# Designing a minibinder for UPF0248 protein HZB03_02475

The target is UPF0248 protein HZB03_02475, from a Candidatus Woesearchaeota archaeon.

Target sequence: MQPIRELLSKIMWDPNENPELYSIFYLDRIKNKLAEVTFEDIISISENFMLITHDDEQVDIPLHRVREVRCEGKLIWQRPKSEMD

Starting binder: SNLSLRELKRKMRKNMRRQFNRLLKLVKDPEERRRYLRFMERNTEEMFEMGERLEKMGVSIDSIQEIFVAFMSLMMEVVAEEIRRRERRRRRRQ

The two are predicted to dock like this:
């Protein structure tokens, strides 16, 4: 499984990718469930975080909280259970 | 890859414009926004010149594409952090 930072950077910048087809699901620690973000709301991706717009605010989401990436609804990346600790 | 270097550069410029606009919405001052844009555009052109040199050395288009992706990701990270650092300073003065 490809590292999540490399996957998200590829989707964002690779000319053969269409970011509009993708959704990213991360663990929302306050609600204790998955939240969805799309590339329209991602400002930048760093080594350990993605910077997103949420409710007109900038929020850093740790990349280790990302659990799934889907393309047109189909699961294409999933965090292994061993890495969720 | 089926892409030529020229086609790769053209597609990267399209992605660049979209992503730069999103980032620059964080910058309130129009003069600062123009300075960040010029900086990012200059660095992008230097990246393209590096790509041309790599192609002449026999580096594959697929490898050049991967290098471009890494370069843009790093540049955006650095610029975003600088923008956020300056905006934090501005808020403290108010």
């Amino acid at each position: 499984m490809q590292p999540i930072r490399e996957l998200l950077s590829k989707i964002m910048w690779d000319p053969n990718e269409n970011p509009e087809l993708y959704s990213i699901f991360y663990l929302d620690r306050i609600k204790n469930k998955l939240a969805e973000v799309t590339f329209e709301d991602i400002i930048s991706i760093s080594e350990n975080f993605m910077l997103i717009t949420h409710d007109d605010e900038q929020v850093d989401i740790p990349l280790h909280r990302v659990r799934e990436v889907r393309c047109e609804g189909k699961l294409i990346w999933q965090r292994p259970k061993s890495e969720m600790d | 890859s089926n892409l030529s270097l020229r086609e790769l550069k053209r597609k990267m410029r399209k992605n660049m414009r979209r992503q730069f606009n999103r980032l620059l919405k964080l910058v309130k001052d129009p003069e600062e926004r123009r300075r960040y844009l010029r900086f990012m555009e200059r660095n992008t052109e230097e990246m393209f010149e590096m790509g041309e040199r790599l192609e002449k050395m026999g580096v594959s288009i697929d490898s050049i594409q991967e290098i471009f992706v890494a370069f843009m990701s790093l540049m955006m990270e650095v610029v975003a952090e600088e923008i956020r650092r300056r905006e934090r300073r501005r808020r403290r003065r108010q």

All structures and binding effects here are computed, and only experiments could confirm them.

## Around target Trp13 and Pro15

Binder Asn15 and Met16, in helix 1, both rest against target Trp13. What happens with phenylalanine in place of Asn15 and glutamate in place of Met16?

The modelled interface deteriorates sharply. Phe15 touches target Trp13 and Pro15, but Glu16 hardly reaches Trp13. Trading a nonpolar contact for a carboxylate may be costly, though either substitution could be responsible.

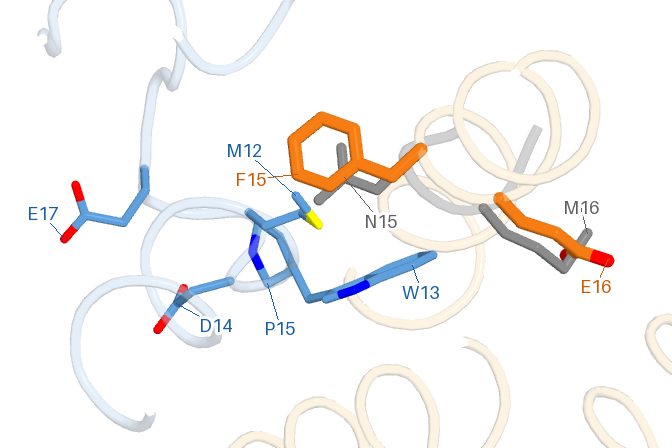
Phenylalanine at 15 and glutamate at 16 near target Trp13 and Pro15, with old side chains gray, new ones orange and target residues blue. Each close-up shows one of several predicted models, with close polar atoms joined by dashes; the discussion ignores those that don't recur across predictions.

In helix 3, binder Gln65 hydrogen-bonds to target Asp14 and leans on Pro15. How does tryptophan fare in its place?

It is predicted to be deleterious. The ring touches target Trp13, Asp14 and Pro15, but the hydrogen bond disappears and binder Val69 loses contact with Asp14. The bulk probably disturbs the neighboring fit.

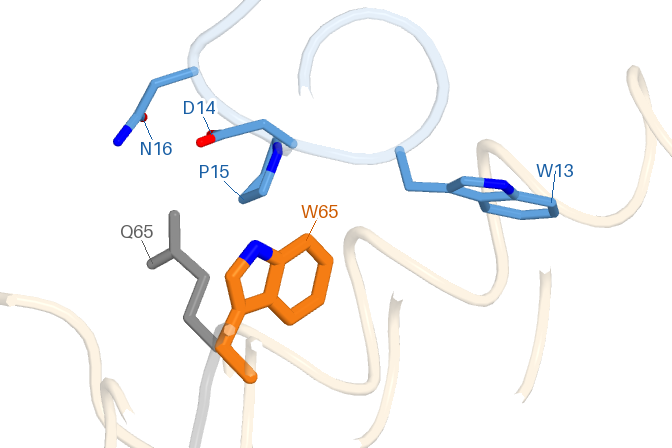
Tryptophan at 65 beside target Trp13, Asp14 and Pro15.

Binder Val69 sits against target Ser9, Trp13 and Asp14. What about isoleucine there, with glutamate in place of Gln65, the hydrogen-bond partner of Asp14?

The pair brings a large predicted loss. Ile69 keeps valine's contacts, whereas Glu65 puts a negative charge beside target Asp14. Repulsion is the likelier cause, although neither substitution is tested alone.

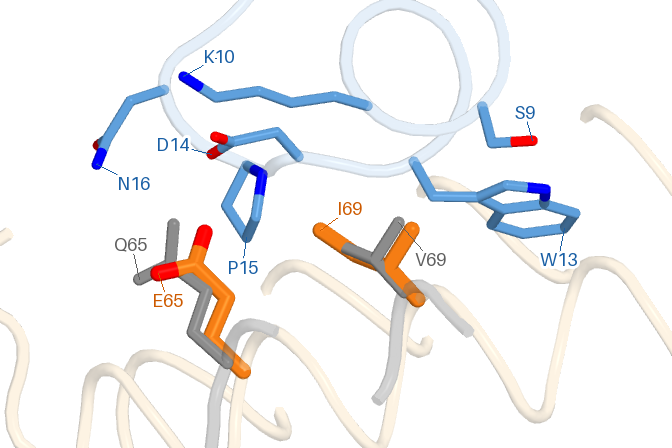
Glutamate at 65 and isoleucine at 69 near target Ser9, Trp13 and Asp14.

Binder Leu3, in a loop, only grazes target Pro15 and Asn16. Does methionine in its place matter?

The substitution is predicted to be neutral. Met3 is just as peripheral, so the template, the best design so far, remains the starting binder.

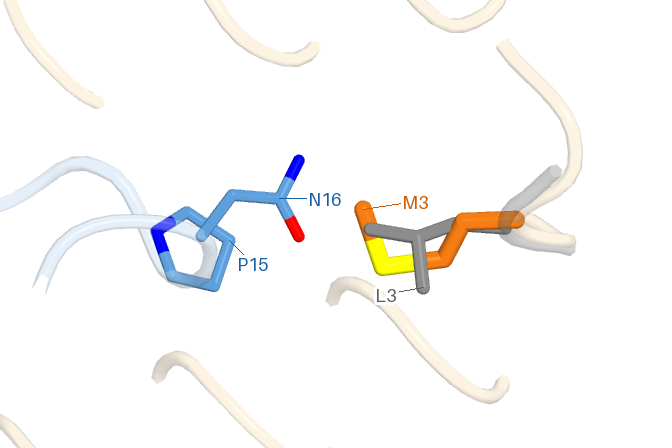
Methionine at 3 near target Pro15 and Asn16.

## Across the two binding helices

Binder Met16 touches target Trp13, Leu26 lies against target Ile43 and Gln58, and Ser73 hydrogen-bonds to target Ser9. What follows from isoleucine in place of Met16, glutamine in place of Leu26 and threonine in place of Ser73?

The score is essentially unchanged. Ile16 stays on Trp13, and Thr73 bonds to target Ser9 and Trp13 while touching Ile45. Gln26 bonds to Gln58, but binder positions 23 and 26 both leave Ile43. Gains and losses may be cancelling.

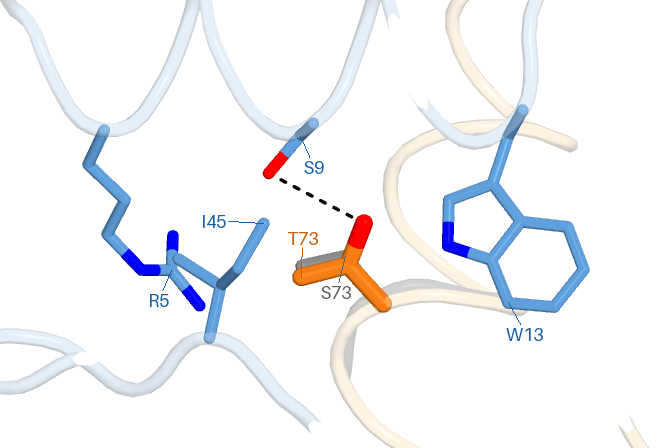
Threonine at 73 among target Ser9, Trp13 and Ile45.

Binder Lys11 rests on target Pro15, while Arg22 lies against target Glu40 and bonds to its backbone. What if valine stands in place of Lys11 and asparagine in place of Arg22?

This is expected to reduce affinity greatly. Val11 still touches Pro15, and Asn22 bonds to the backbone of target Glu40 and Ile42. Those bonds may not replace arginine's packing and positive charge near an acidic residue, though valine could share the blame.

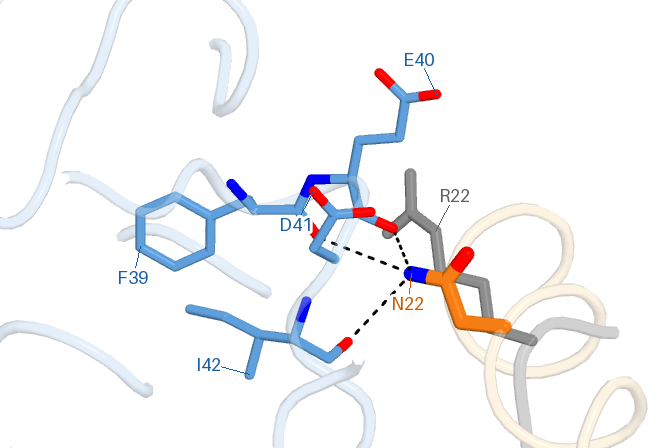
Asparagine at 22 beside target Glu40 and Ile42.

What does isoleucine in place of binder Met16, a neighbor of target Trp13, do alone?

The modelled interface is about as good as before. Ile16 keeps the contact, and binder Met12 also reaches target Pro15. Either nonpolar side chain seems adequate.

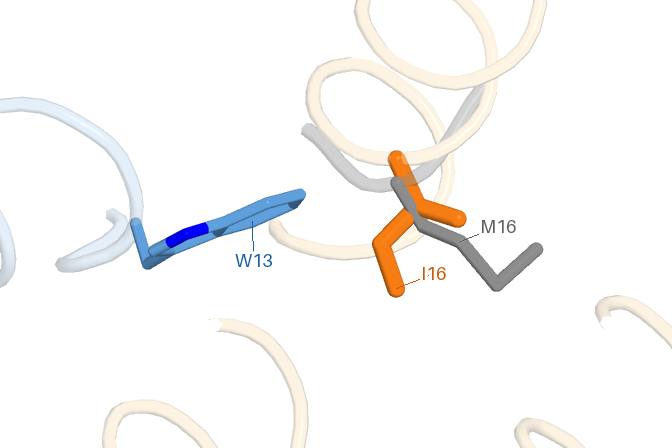
Isoleucine at 16 against target Trp13.

Binder Glu77, in helix 3, touches target Ser46. What comes of reversing its charge, with arginine in its place?

The design is far inferior by the score. Arg77 touches target Ile45 and Ser46 but also approaches target Arg5, and repulsion probably outweighs the extra packing.

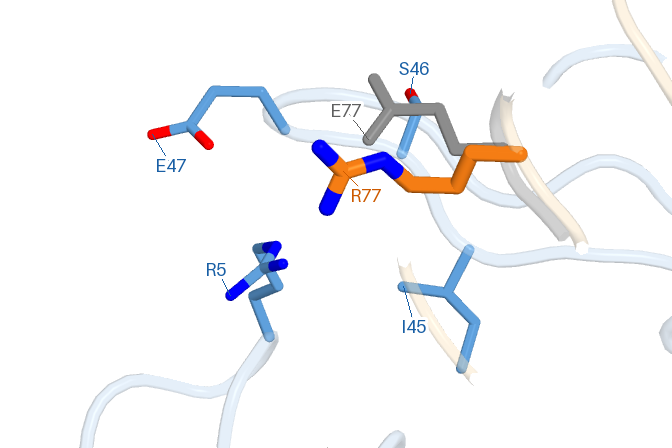
Arginine at 77 near target Arg5, Ile45 and Ser46.

Binder Leu26 contacts target Ile43 and Gln58, while binder Val69 and Met72 both meet target Trp13. How about isoleucine in place of Leu26, arginine in place of Val69 and tyrosine in place of Met72?

The predicted loss is severe. The binder can no longer be placed reliably, so no contacts can explain it. Crowding around Trp13 is one possibility.

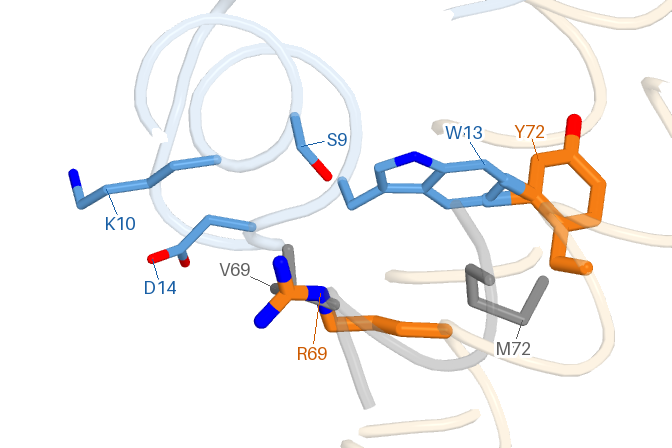
Arginine at 69 and tyrosine at 72 with target Ser9, Trp13 and Asp14.

## Around target Ser9 and Ile45

Binder Ser73 hydrogen-bonds to target Ser9. What does threonine in its place do alone?

The modelled interface improves greatly, and this design becomes the template. Thr73 keeps the bond and adds packing against target Ser9 and Ile45, presumably through its extra methyl group. Since Ile16 alone is neutral, Gln26 may have masked this benefit in the earlier combination.

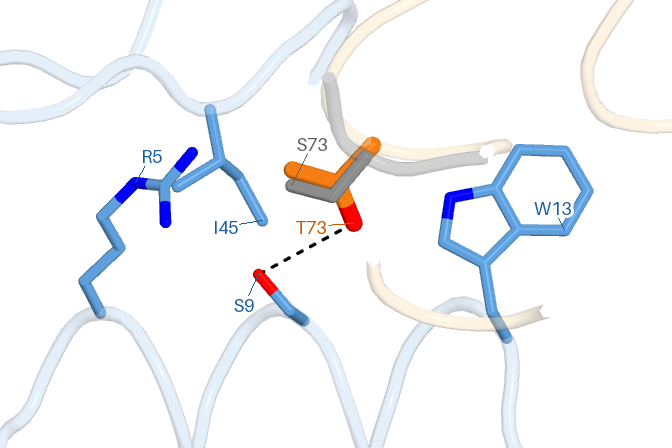
Threonine at 73 beside target Ser9 and Ile45.

Binder Thr73 now meets target Ser9 and Ile45, and Gln65 still bonds to target Asp14. What happens with tryptophan in place of Thr73 and methionine in place of Gln65?

The pair is predicted to be strongly deleterious. Trp73 touches target Arg5 and Ser9 and bonds to the Ile45 backbone, but the hydrogen bonds to Ser9 and Asp14 vanish. Binder Val69 also leaves Ser9, suggesting that the ring is too large, though Met65 may contribute.

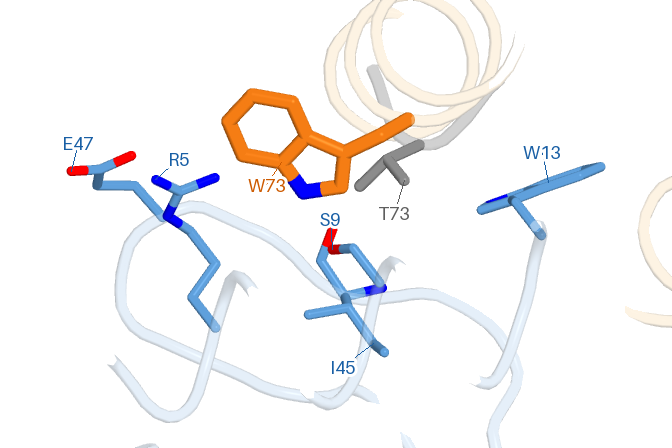
Tryptophan at 73 near target Arg5, Ser9 and Ile45.

## The target backbone from Ile11 to Glu17

In the current template, binder Leu3 touches target Pro15, Asn15 bonds to the backbone of target Met12, and Met16 only skims target Trp13. What of methionine in place of Leu3, arginine in place of Asn15 and lysine in place of Met16?

This round yields a predicted gain, and all three substitutions enter the template. Arg15 bonds to the backbone of target Ile11, Met12, Asp14 and Glu17 and lies against Trp13 and Pro19. Lys16 touches Trp13, Met3 stays peripheral, and binder Glu77 forms a salt bridge with target Arg5. Arginine's ability to donate hydrogen bonds to several carbonyls at once is a plausible explanation, but its effect is not isolated.

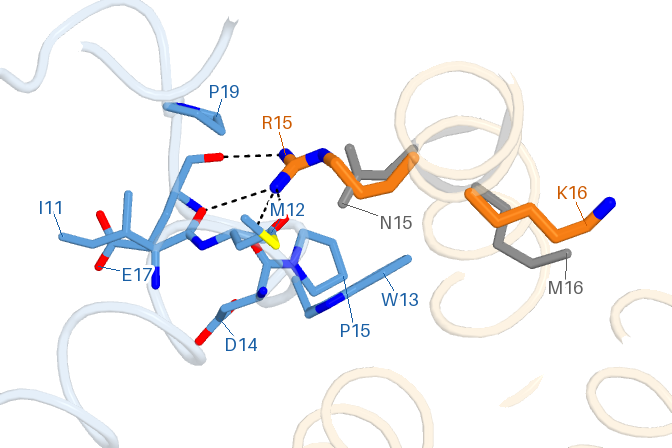
Arginine at 15 and lysine at 16 by target residues Ile11 to Pro15, Glu17 and Pro19.

## The target's strands and flanking loops

Binder Leu23 rests on target Ile43. How does phenylalanine do in its place?

It is inferior by the score. Phe23 keeps that contact, but binder Lys16 leaves target Trp13 and binder Gln19 leaves target Met12. The larger ring may shift helix 1.

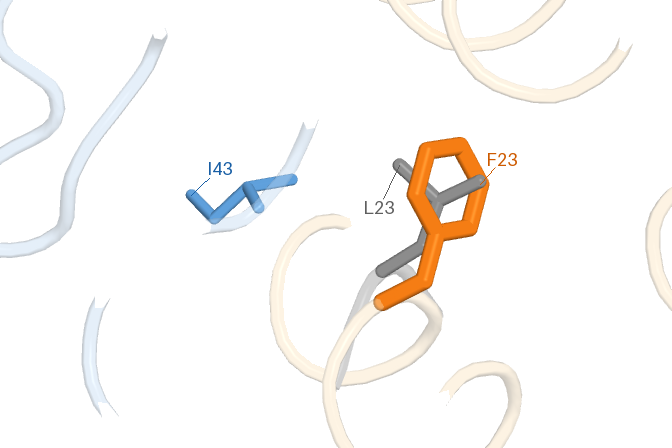
Phenylalanine at 23 against target Ile43.

Binder Arg84 lies on target Leu51 and forms a salt bridge with target Asp60. What does glycine in its place do?

It is expected to reduce affinity. Gly84 makes no lasting contact with the target, and glycine's flexibility may also weaken helix 3.

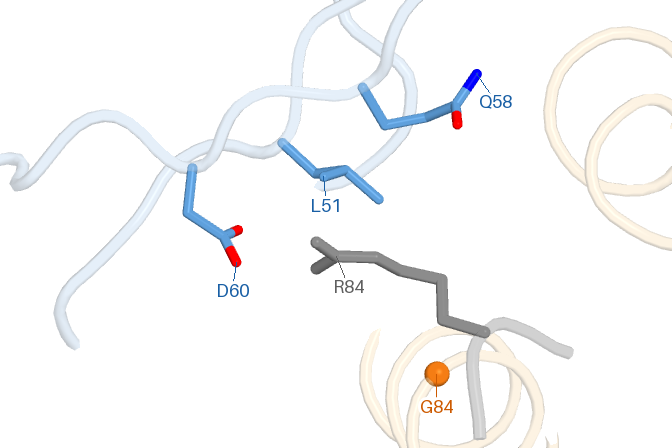
Glycine at 84 near target Leu51 and Asp60.

Binder Lys11 touches target Pro15, Arg22 holds target Glu40, and Arg84 pairs with target Asp60. What results from phenylalanine in place of Lys11, asparagine in place of Arg22 and histidine in place of Arg84?

The modelled interface deteriorates markedly. Phe11 touches target Asp14 and Pro15, but Asn22 and His84 scarcely reach their partners, and binder Arg15 loses its bonds to target Ile11 and Asp14. Several anchors appear to loosen together.

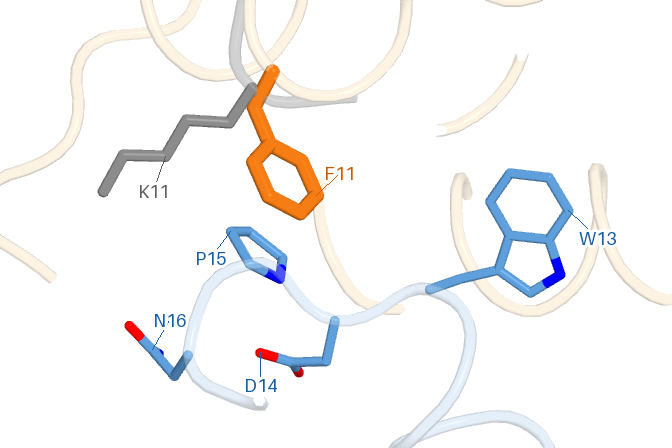
Phenylalanine at 11 beside target Asp14 and Pro15.

Binder Gln65 bonds to target Asp14, while Glu77 pairs with target Arg5 and touches Ser46. What about threonine in place of Gln65 and alanine in place of Glu77?

The pair is predicted to be beneficial and joins the template. Thr65 only brushes Asp14 and Pro15, and Ala77 retains just the Ser46 contact. The contacts do not explain this gain, although alanine generally favors helices. Neither polar interaction appears essential, so the earlier losses at these positions may owe more to bulk or repulsion.

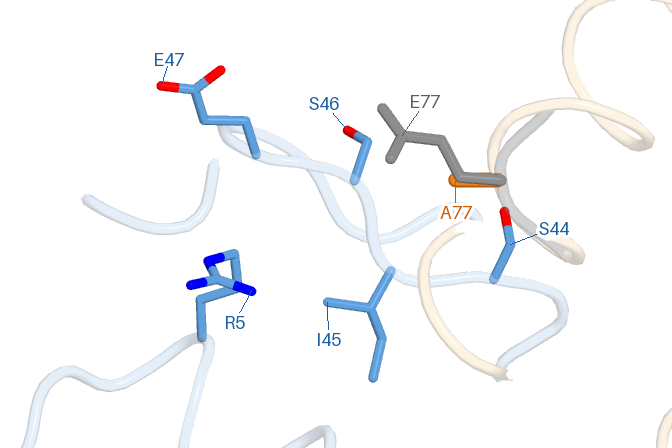
Alanine at 77 near target Arg5 and Ser46.

## What the target asks of a binder

The best design carries Met3, Arg15, Lys16, Thr65, Thr73 and Ala77. It is far superior to the starting binder by the score, with a confidently predicted interface.

Its sequence: SNMSLRELKRKMRKRKRRQFNRLLKLVKDPEERRRYLRFMERNTEEMFEMGERLEKMGVSIDSITEIFVAFMTLMMAVVAEEIRRRERRRRRRQ

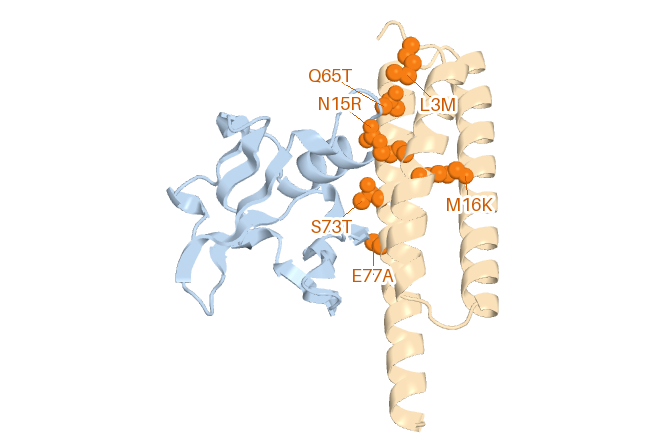
The whole final complex, with the target pale blue, the binder pale orange and side chains that differ from the start as orange spheres.

The predictions favor a largely nonpolar cradle for target Trp13, formed by binder Met12, Gln19, Val69, Met72 and Met76, with Leu8 and Lys11 against target Pro15 and Leu23 and Leu26 against target Ile43. The clearest single gain is at binder position 73, where threonine offers both a hydroxyl for target Ser9 and a methyl for Ile45.

They also favor binder arginines at 15 for the target's backbone carbonyls, at 22 for target Glu40 and at 84 for target Asp60, although only Arg84 is tested alone. Small, uncharged side chains appear to suit binder positions 65 and 77, while position 3 tolerates leucine or methionine.

The models disfavor large aromatic rings at binder positions 23, 65 and probably 73, positive charge near target Arg5, and probably negative charge near target Asp14.